Biochemist: What is the target, and where is the site?

Structural biologist: It is a yippee-like protein from Bilateria, possibly a single domain of it. The site combines loops with a helical patch.

Biochemist: The target sequence is: TPIIYLPRSHRTYSCVHCRAHLARHEELISKSFQGSHGRAYLFNSVVNVGCGPAEQRLLLTGLHSVADIFCQSCKTTLGWKYEQAFESSQKYKEGKFIIEMSHMVKENGWD

The starting nanobody, numbered sequentially along its chain, is: EVQLVESGGGVVQPGGSLRLSCVASRISVSTLIIAWYRQTPGNQRDWLATIADTGSTYYADSVKGRFTVSRDNAKNTVYLQMNSLRPEDTALYYCRDQTYGYWGQGTLVTVSS

Computed backbone of the complex, before any changes:
């Protein structure tokens, strides 16, 4: 699958290990999430990620079906994708992506 | 610790409008994910709407188009604007912070002819 490049004029996040583009700042929904290794950001959409199989996990906000995601380029773990939320209050997350802050860097457009 | 206080409930005729307020203390509301719920006697709390820390908003199908959630950071307040109210909207309304899980005490909305 070809690597997607995000416009250089936009504020973006990239993989900390290989610098593949991952997400535009305008796609950010929330900075108030927690991952396995610290704070995590919820994005409406991302690029250059692969998904593993969906598995049920009991998260702090209840039962969810999530799939781990990883950088398409270097295969480092990034976070997870919400496939299904079983509580109605959590359904806004379906189809959305968590990337842990430790796995990304700010790259283009932040000046 | 985070505390949330709801207000703005009252009695209103069908078709009317009401704006509820959820005032946060001890933390900036701009760092919270705030959701509105309502509860009728004998039932569980129903989720209505959420506003994320970035300002993105999400609605339950039952209120989409009639209710609007918004935030005023200067007043540290989240609002629920309720329009085209119906008798079935009669309930105790709560705001909740997703990060810490605190519930307010609720504000009663009664829609009656």
């Amino acid at each position: 699958t070809p690597i997607i490049y995000l416009p250089r004029s936009h504020r973006t996040y990239s993989c900390v290990h290989c610098r593949a583009h991952l997400a535009r700042h305008e796609e950010l929904i929330s900075k108030s999430f927690q991952g396995s290794h610290g704070r995590a950001y919820l994005f409406n959409s991302v690029v250059n990620v692969g998904c593993g199989p969906a598995e049920q996990r009991l998260l702090l906000t209840g039962l969810h079906s999530v799939a781990d995601i990883f950088c398409q380029s270097c295969k480092t773990t990034l976070g997870w994708k919400y496939e299904q939320a079983f509580e109605s209050s959590q359904k806004y997350k379906e189809g959305k992506f968590i990337i842990e802050m430790s796995h990304m860097v700010k790259e283009n457009g932040w000046d | 610790e985070v505390q949330l206080v709801e207000s703005g409930g009252g009695v209103v005729q069908p078709g009317g409008s009401l704006r509820l307020s959820c005032v946060a203390s001890r933390i900036s509301v701009s760092t919270l994910i705030i959701a509105w719920y309502r509860q009728t006697p004998g039932n569980q709390r129903d989720w209505l709407a959420t506003i994320a820390d970035t300002g993105s908003t999400y609605y339950a199908d039952s209120v989409k188009g009639r209710f609007t959630v918004s935030r005023d950071n200067a007043k540290n307040t989240v609002y629920l604007q309720m329009n085209s109210l119906r008798p079935e909207d009669t309930a105790l309304y709560y705001c909740r912070d997703q990060t810490y899980g605190y519930w307010g005490q609720g504000t009663l909305v009664t829609v009656s002819s």

Structural biologist: The loops contribute target residues 28–34, R39, L60 and T61, and the helical patch target S88, S89, Q90 and Y92. Residues belong to the binder unless I label them as the target's. Every structure and binding effect here is a computational prediction, with nothing measured.

Biochemist: What does T50E+D53Q+S56K do to the interaction?

Structural biologist: It is predicted to loosen it greatly. D53 in CDR2 hydrogen-bonds to target S30, S32 and the K31 backbone, while T50 and S56 only graze the target. The variant has no reliable pose, perhaps because longer, neutral glutamine disrupts those bonds.

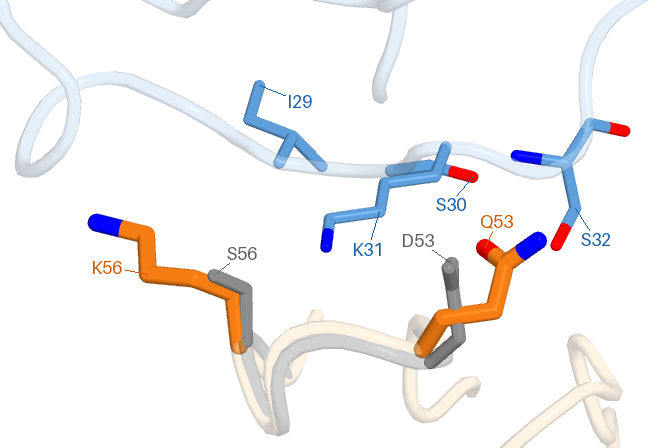
D53Q and S56K overlaid on the earlier pose near target residues 29–32, with old side chains gray, new ones orange and the target blue. Each close-up shows one of several predicted models, with close polar atoms joined by dashes; the description keeps to bonds found in a majority of the models.

Biochemist: Would you keep D53T+T54V or drop it?

Structural biologist: Drop it; predicted binding suffers badly. T54 rests against target L28 and I29 and hydrogen-bonds to the latter's backbone. Valine lacks its hydroxyl, and threonine lacks the carboxylate of D53, which may explain why no dependable pose emerges.

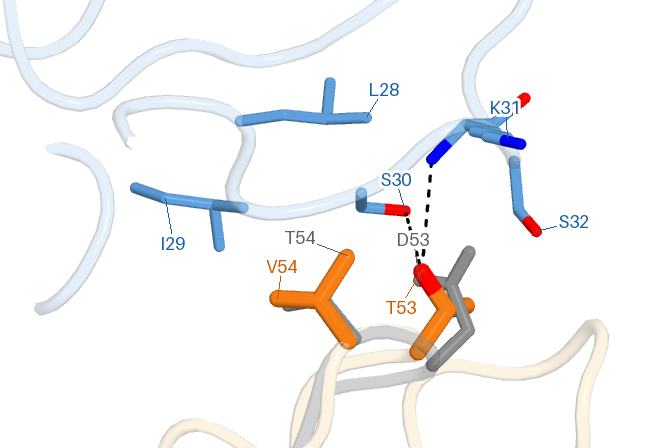
D53T and T54V beside target residues 28–32.

Biochemist: Does binding get better or worse with D53S+T54S?

Structural biologist: Much worse, the prediction says, and the placement is uncertain. Serines can hydrogen-bond, so polarity alone seems insufficient at this target loop.

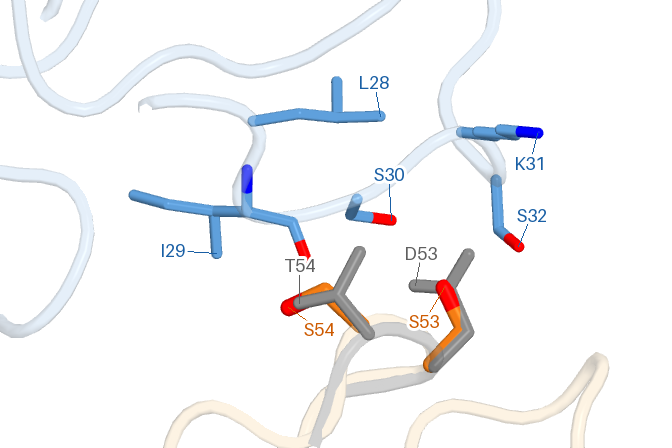
D53S and T54S overlaid on the earlier pose near target residues 28–32.

Biochemist: Would Y58P+T99D bind better or worse than the current lead?

Structural biologist: Far worse, as modelled, without a trustworthy pose. Y58 in CDR2 lies against target I29 and Y92; proline removes the aromatic ring and may distort the strand. T99 in CDR3 only brushes target S32.

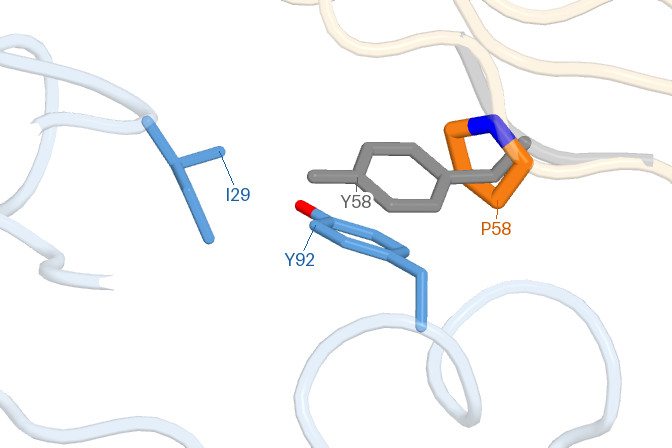
Y58P overlaid on the earlier pose near target I29 and Y92.

Biochemist: Is Q98E+T99D better, worse or a tie?

Structural biologist: Much worse, by prediction, with no settled pose. Q98 in CDR3 contacts target T61 and hydrogen-bonds to target Y92. Adjacent negative charges may be costly to bury here.

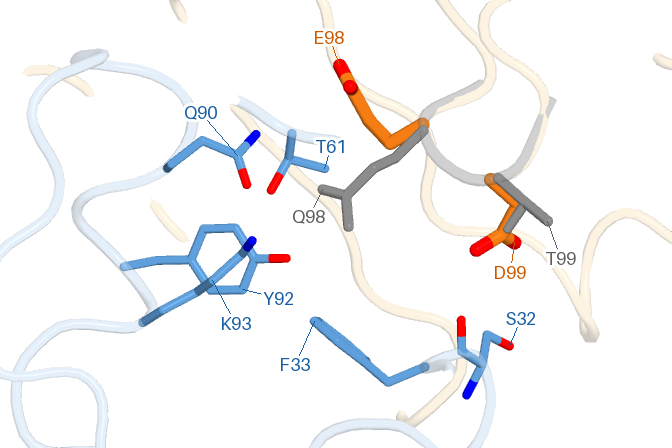
Q98E and T99D overlaid on the earlier pose near target S32, T61 and Y92.

Biochemist: How does T31I+S56Y+R96P affect the interaction?

Structural biologist: It is predicted to tighten it, making this the current lead. Y56 reaches across target I29 and Y92, whereas serine only skimmed the former. I31 in CDR1 retains the backbone hydrogen bond to target S32, and position 96 still makes no steady contact. T99 gains a bond to the target S32 backbone, though Y37 loses target S89, Y58 loses target I29, and Q98 loses its bond to target Y92. The added aromatic packing plausibly helps, but no edit is isolated.

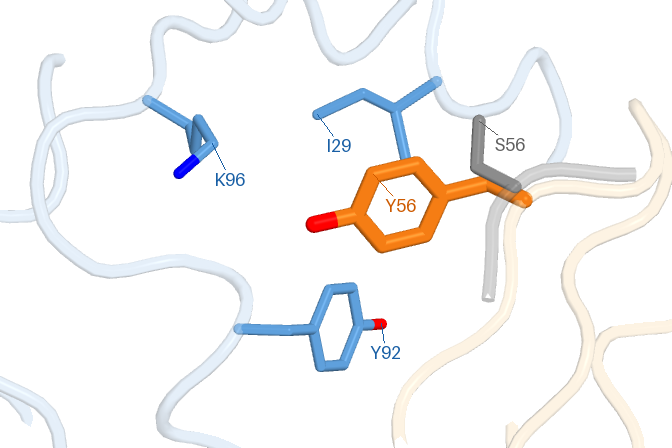
S56Y beside target I29, Y92 and K96.

Biochemist: Keep or drop L32T+D53Y?

Structural biologist: Drop it; computed binding falls sharply and the pose is unresolved. L32 in CDR1 hardly meets the target, so I suspect the bulky ring replacing D53 and its hydrogen bonds.

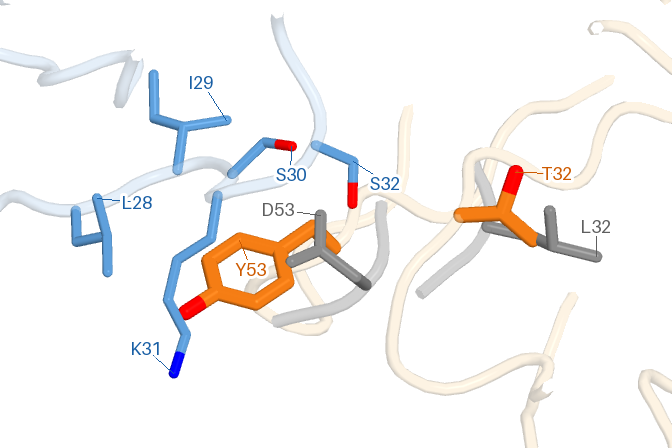
L32T and D53Y overlaid on the earlier pose near target residues 28–32.

Biochemist: Which way does binding go with A52L+Y58V?

Structural biologist: Better, in the prediction, so this becomes the current lead. A52 only grazes target I29 and S30, whereas leucine reaches target Y92. V58 keeps the tyrosine's contact with target Y92 but not target K91. D53, Q98 and T99 gain packing on target S32, T61 and Q34 respectively, while Y56 loses its packing and T54 loses target L28. Hydrophobic cover for target Y92 may be the benefit.

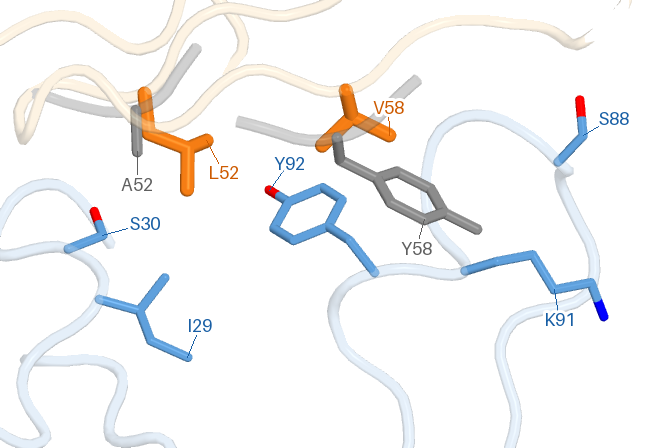
A52L and Y58V near target I29, S30, K91 and Y92.

Biochemist: How would D53I+T99V+G101K compare with the current lead?

Structural biologist: It is expected to bind far worse, and no credible pose appears. Nonpolar side chains replace D53 and T99, both hydrogen-bonded to the target loop, while lysine adds bulk and charge near target L60.

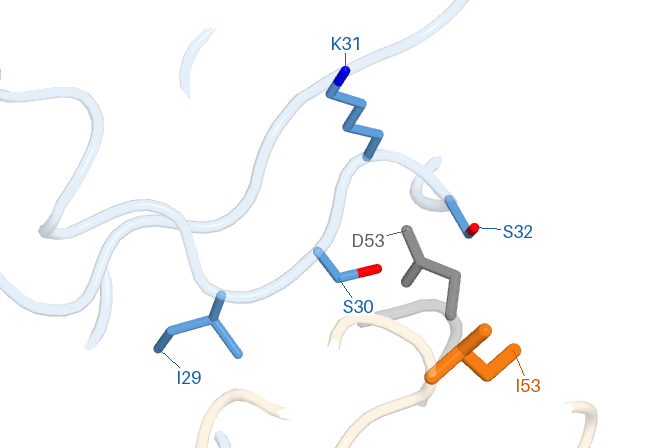
D53I beside target residues 29–32.

Biochemist: Better, worse or tie for I33S+T54W?

Structural biologist: Far worse, as computed. Tryptophan spreads over target H25, L28, I29 and K31 but forfeits threonine's bond to the target backbone. S33 in CDR1 trades packing on target S32 and F33 for a hydrogen bond to the former. I31 and Q98 also lose their bonds. Broader contact apparently cannot make up for these losses.

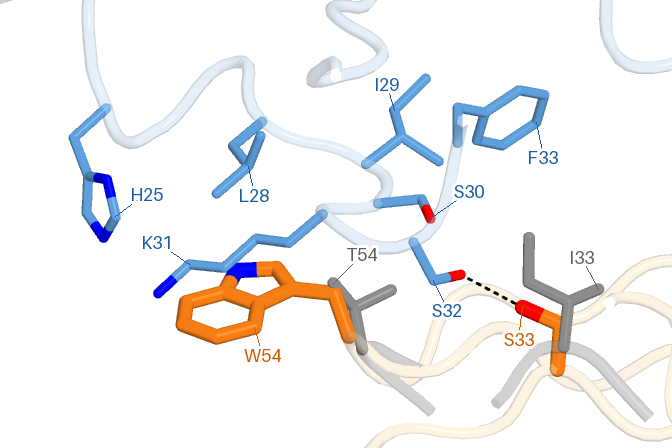
I33S and T54W near target H25, L28, I29, S32 and F33.

Biochemist: What happens to the interaction with D53G+T54E+V58L?

Structural biologist: It loosens greatly in the model, leaving no convincing pose. Glycine removes the side chain facing target S30 and S32, and a carboxylate moved next door, by hydrophobic target I29, seems no substitute. The effect of L58 near target Y92 is unclear.

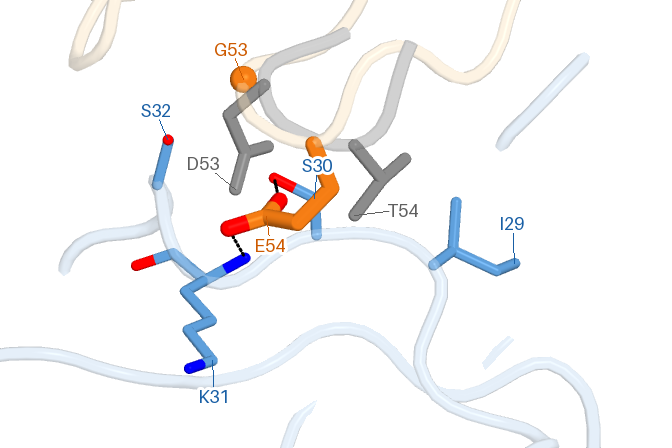
D53G and T54E beside target residues 29–32.

Biochemist: Would you keep L32H+D53N?

Structural biologist: No; predicted binding suffers badly, with the placement in doubt. Asparagine nearly matches aspartate in shape, suggesting that charge matters, although histidine at the marginal position 32 could contribute.

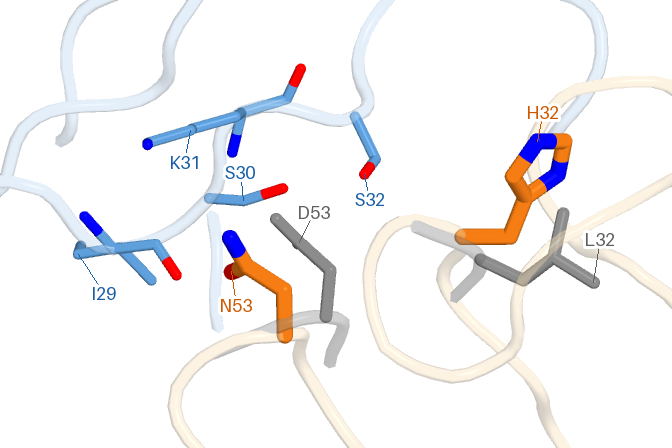
L32H and D53N overlaid on the earlier pose near target residues 29–32.

Biochemist: Can you tell me how binding fares with L52P+T54L?

Structural biologist: Much worse, the model suggests. Proline still touches target Y92, and L54 lies along target L28, I29 and S30, but the bond to the target I29 backbone disappears. Q98 and T99 lose packing too. Threonine's hydroxyl may matter, or proline may strain CDR2.

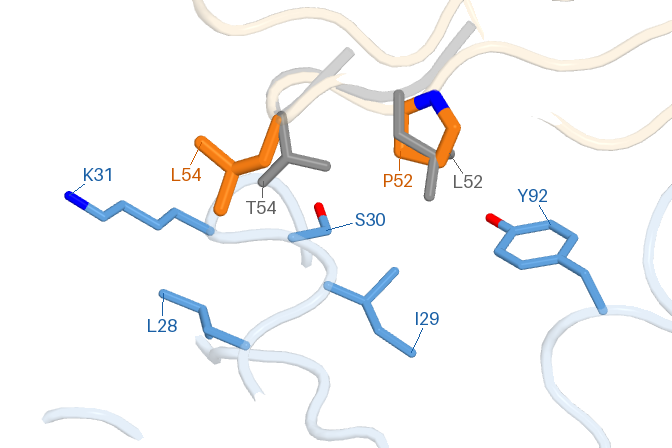
L52P and T54L near target L28, I29, S30 and Y92.

Biochemist: Would L52I+Q98G+G101L bind better or worse than the current lead?

Structural biologist: Far worse, by prediction. I52 adds target I29 and S30 to its contacts, but glycine gives up Q98's packing on target T61 and its bond to target Q90. L101 finds no steady partner, and T99 loses target S32 and Q34. Y100 picks up a bond to target Q90, yet CDR3 seems less well anchored.

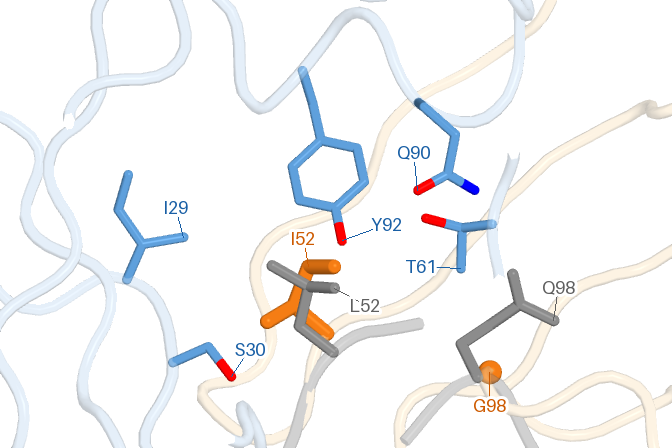
L52I and Q98G near target I29, S30, T61, Q90 and Y92.

Biochemist: How would you tag D53T+Q98D+Y100R?

Structural biologist: Much worse, as predicted, and without a reliable pose. Shorter side chains replace the hydrogen-bonding D53 and Q98, while arginine adds charge where Y100 skims target Q34 and L60. Any of these could hurt.

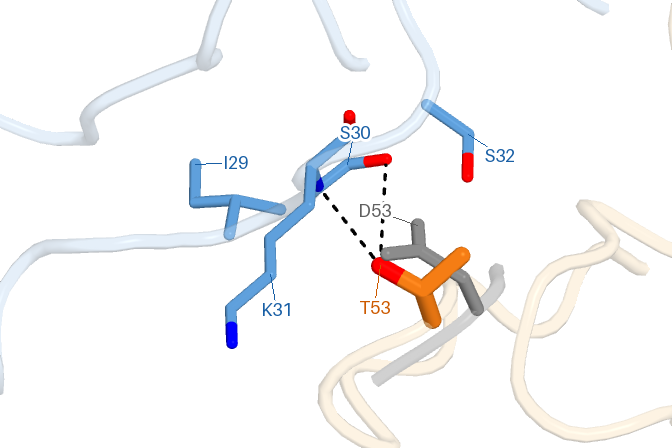
D53T beside target residues 29–32.

Biochemist: What does L32F+D53E do to the interaction?

Structural biologist: It is predicted to loosen it, though less drastically. Glutamate preserves the bonds to target S30, S32 and the K31 backbone, but loses packing on target S32. F32 stays marginal, and Q98 and T99 lose packing. The carboxylate appears to hold the pose, with aspartate's length perhaps fitting better.

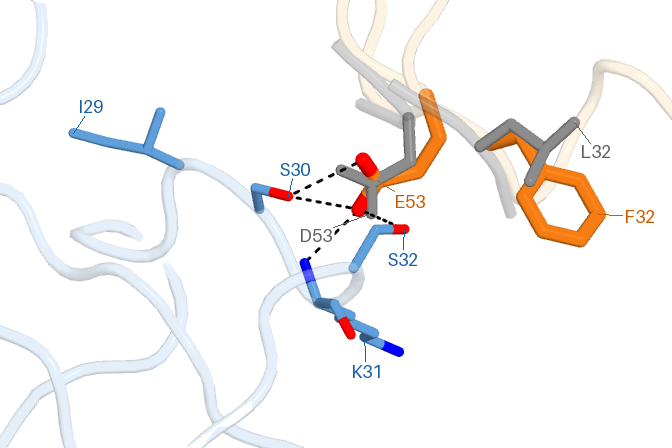
L32F and D53E beside target residues 29–32.

Biochemist: Keep L52F+V58L or drop it?

Structural biologist: Drop it; modelled binding suffers greatly. Both residues still meet target Y92, and F52 adds target I29, but the pose shifts. Framework W47 leaves target S88 and S89, and I33 leaves target S32. The larger pair may crowd the interface.

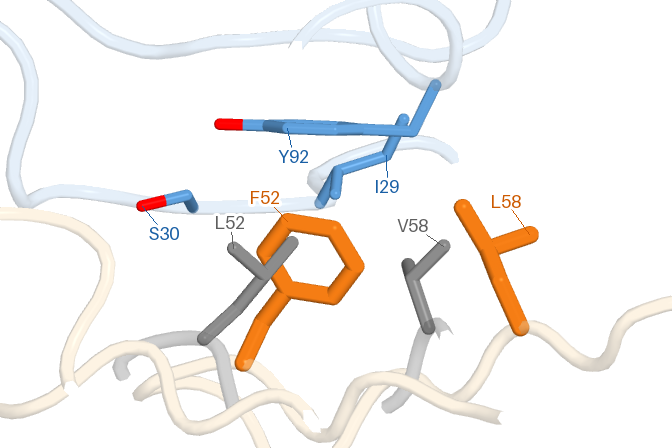
L52F and V58L near target I29, S30 and Y92.

Biochemist: Does binding get better or worse with V29I+V58Y?

Structural biologist: Better, in the prediction, so both edits stay. Restored Y58 packs against target Y92, as valine did, and Y56 regains target I29. Binder position 29 in CDR1 makes no steady contact before or after. These small differences don't clearly explain the gain.

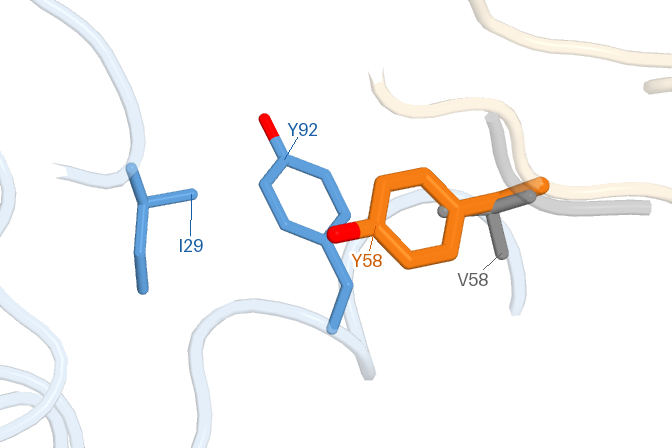
V58Y beside target I29 and Y92.

Biochemist: Which design is best overall?

Structural biologist: That one, carrying V29I+T31I+A52L+S56Y+R96P. It has a confidently modelled interface and is predicted to bind far better than the start: EVQLVESGGGVVQPGGSLRLSCVASRISISILIIAWYRQTPGNQRDWLATILDTGYTYYADSVKGRFTVSRDNAKNTVYLQMNSLRPEDTALYYCPDQTYGYWGQGTLVTVSS

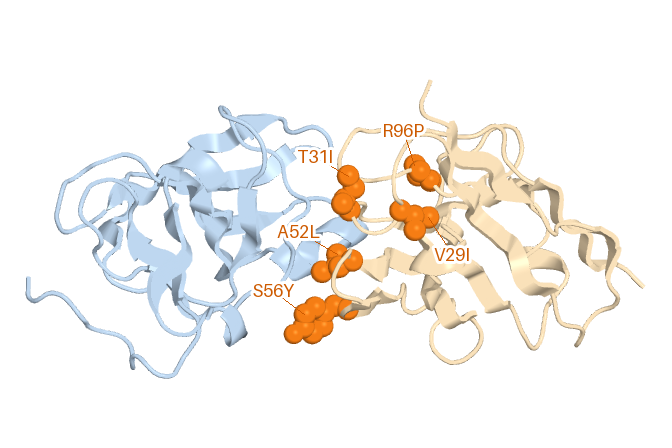
The final complex, with the target pale blue, the binder pale orange and side chains that differ from the start as orange spheres.

Biochemist: So what does this target want from a binder?

Structural biologist: The predictions favor a short carboxylate at binder position 53, bonding to target residues 30–32, beside a threonine at 54 that bonds to the target I29 backbone. Every variant replacing either fares worse, though always with accompanying edits.

They also favor hydrophobic cover: L52 and Y58 on target Y92, Y56 on target I29, I33 on target S32 and F33, and W47 against target S88 and S89. I31 offers its backbone to target S32. In CDR3, neutral hydrogen-bonding residues suit the site, with Q98 at target Q90, T99 at the target S32 backbone and Y100 at target R39.

The changes to avoid appear to be added charge in CDR3, proline at 52 or 58, and extra bulk that sacrifices hydrogen bonds or shifts the pose.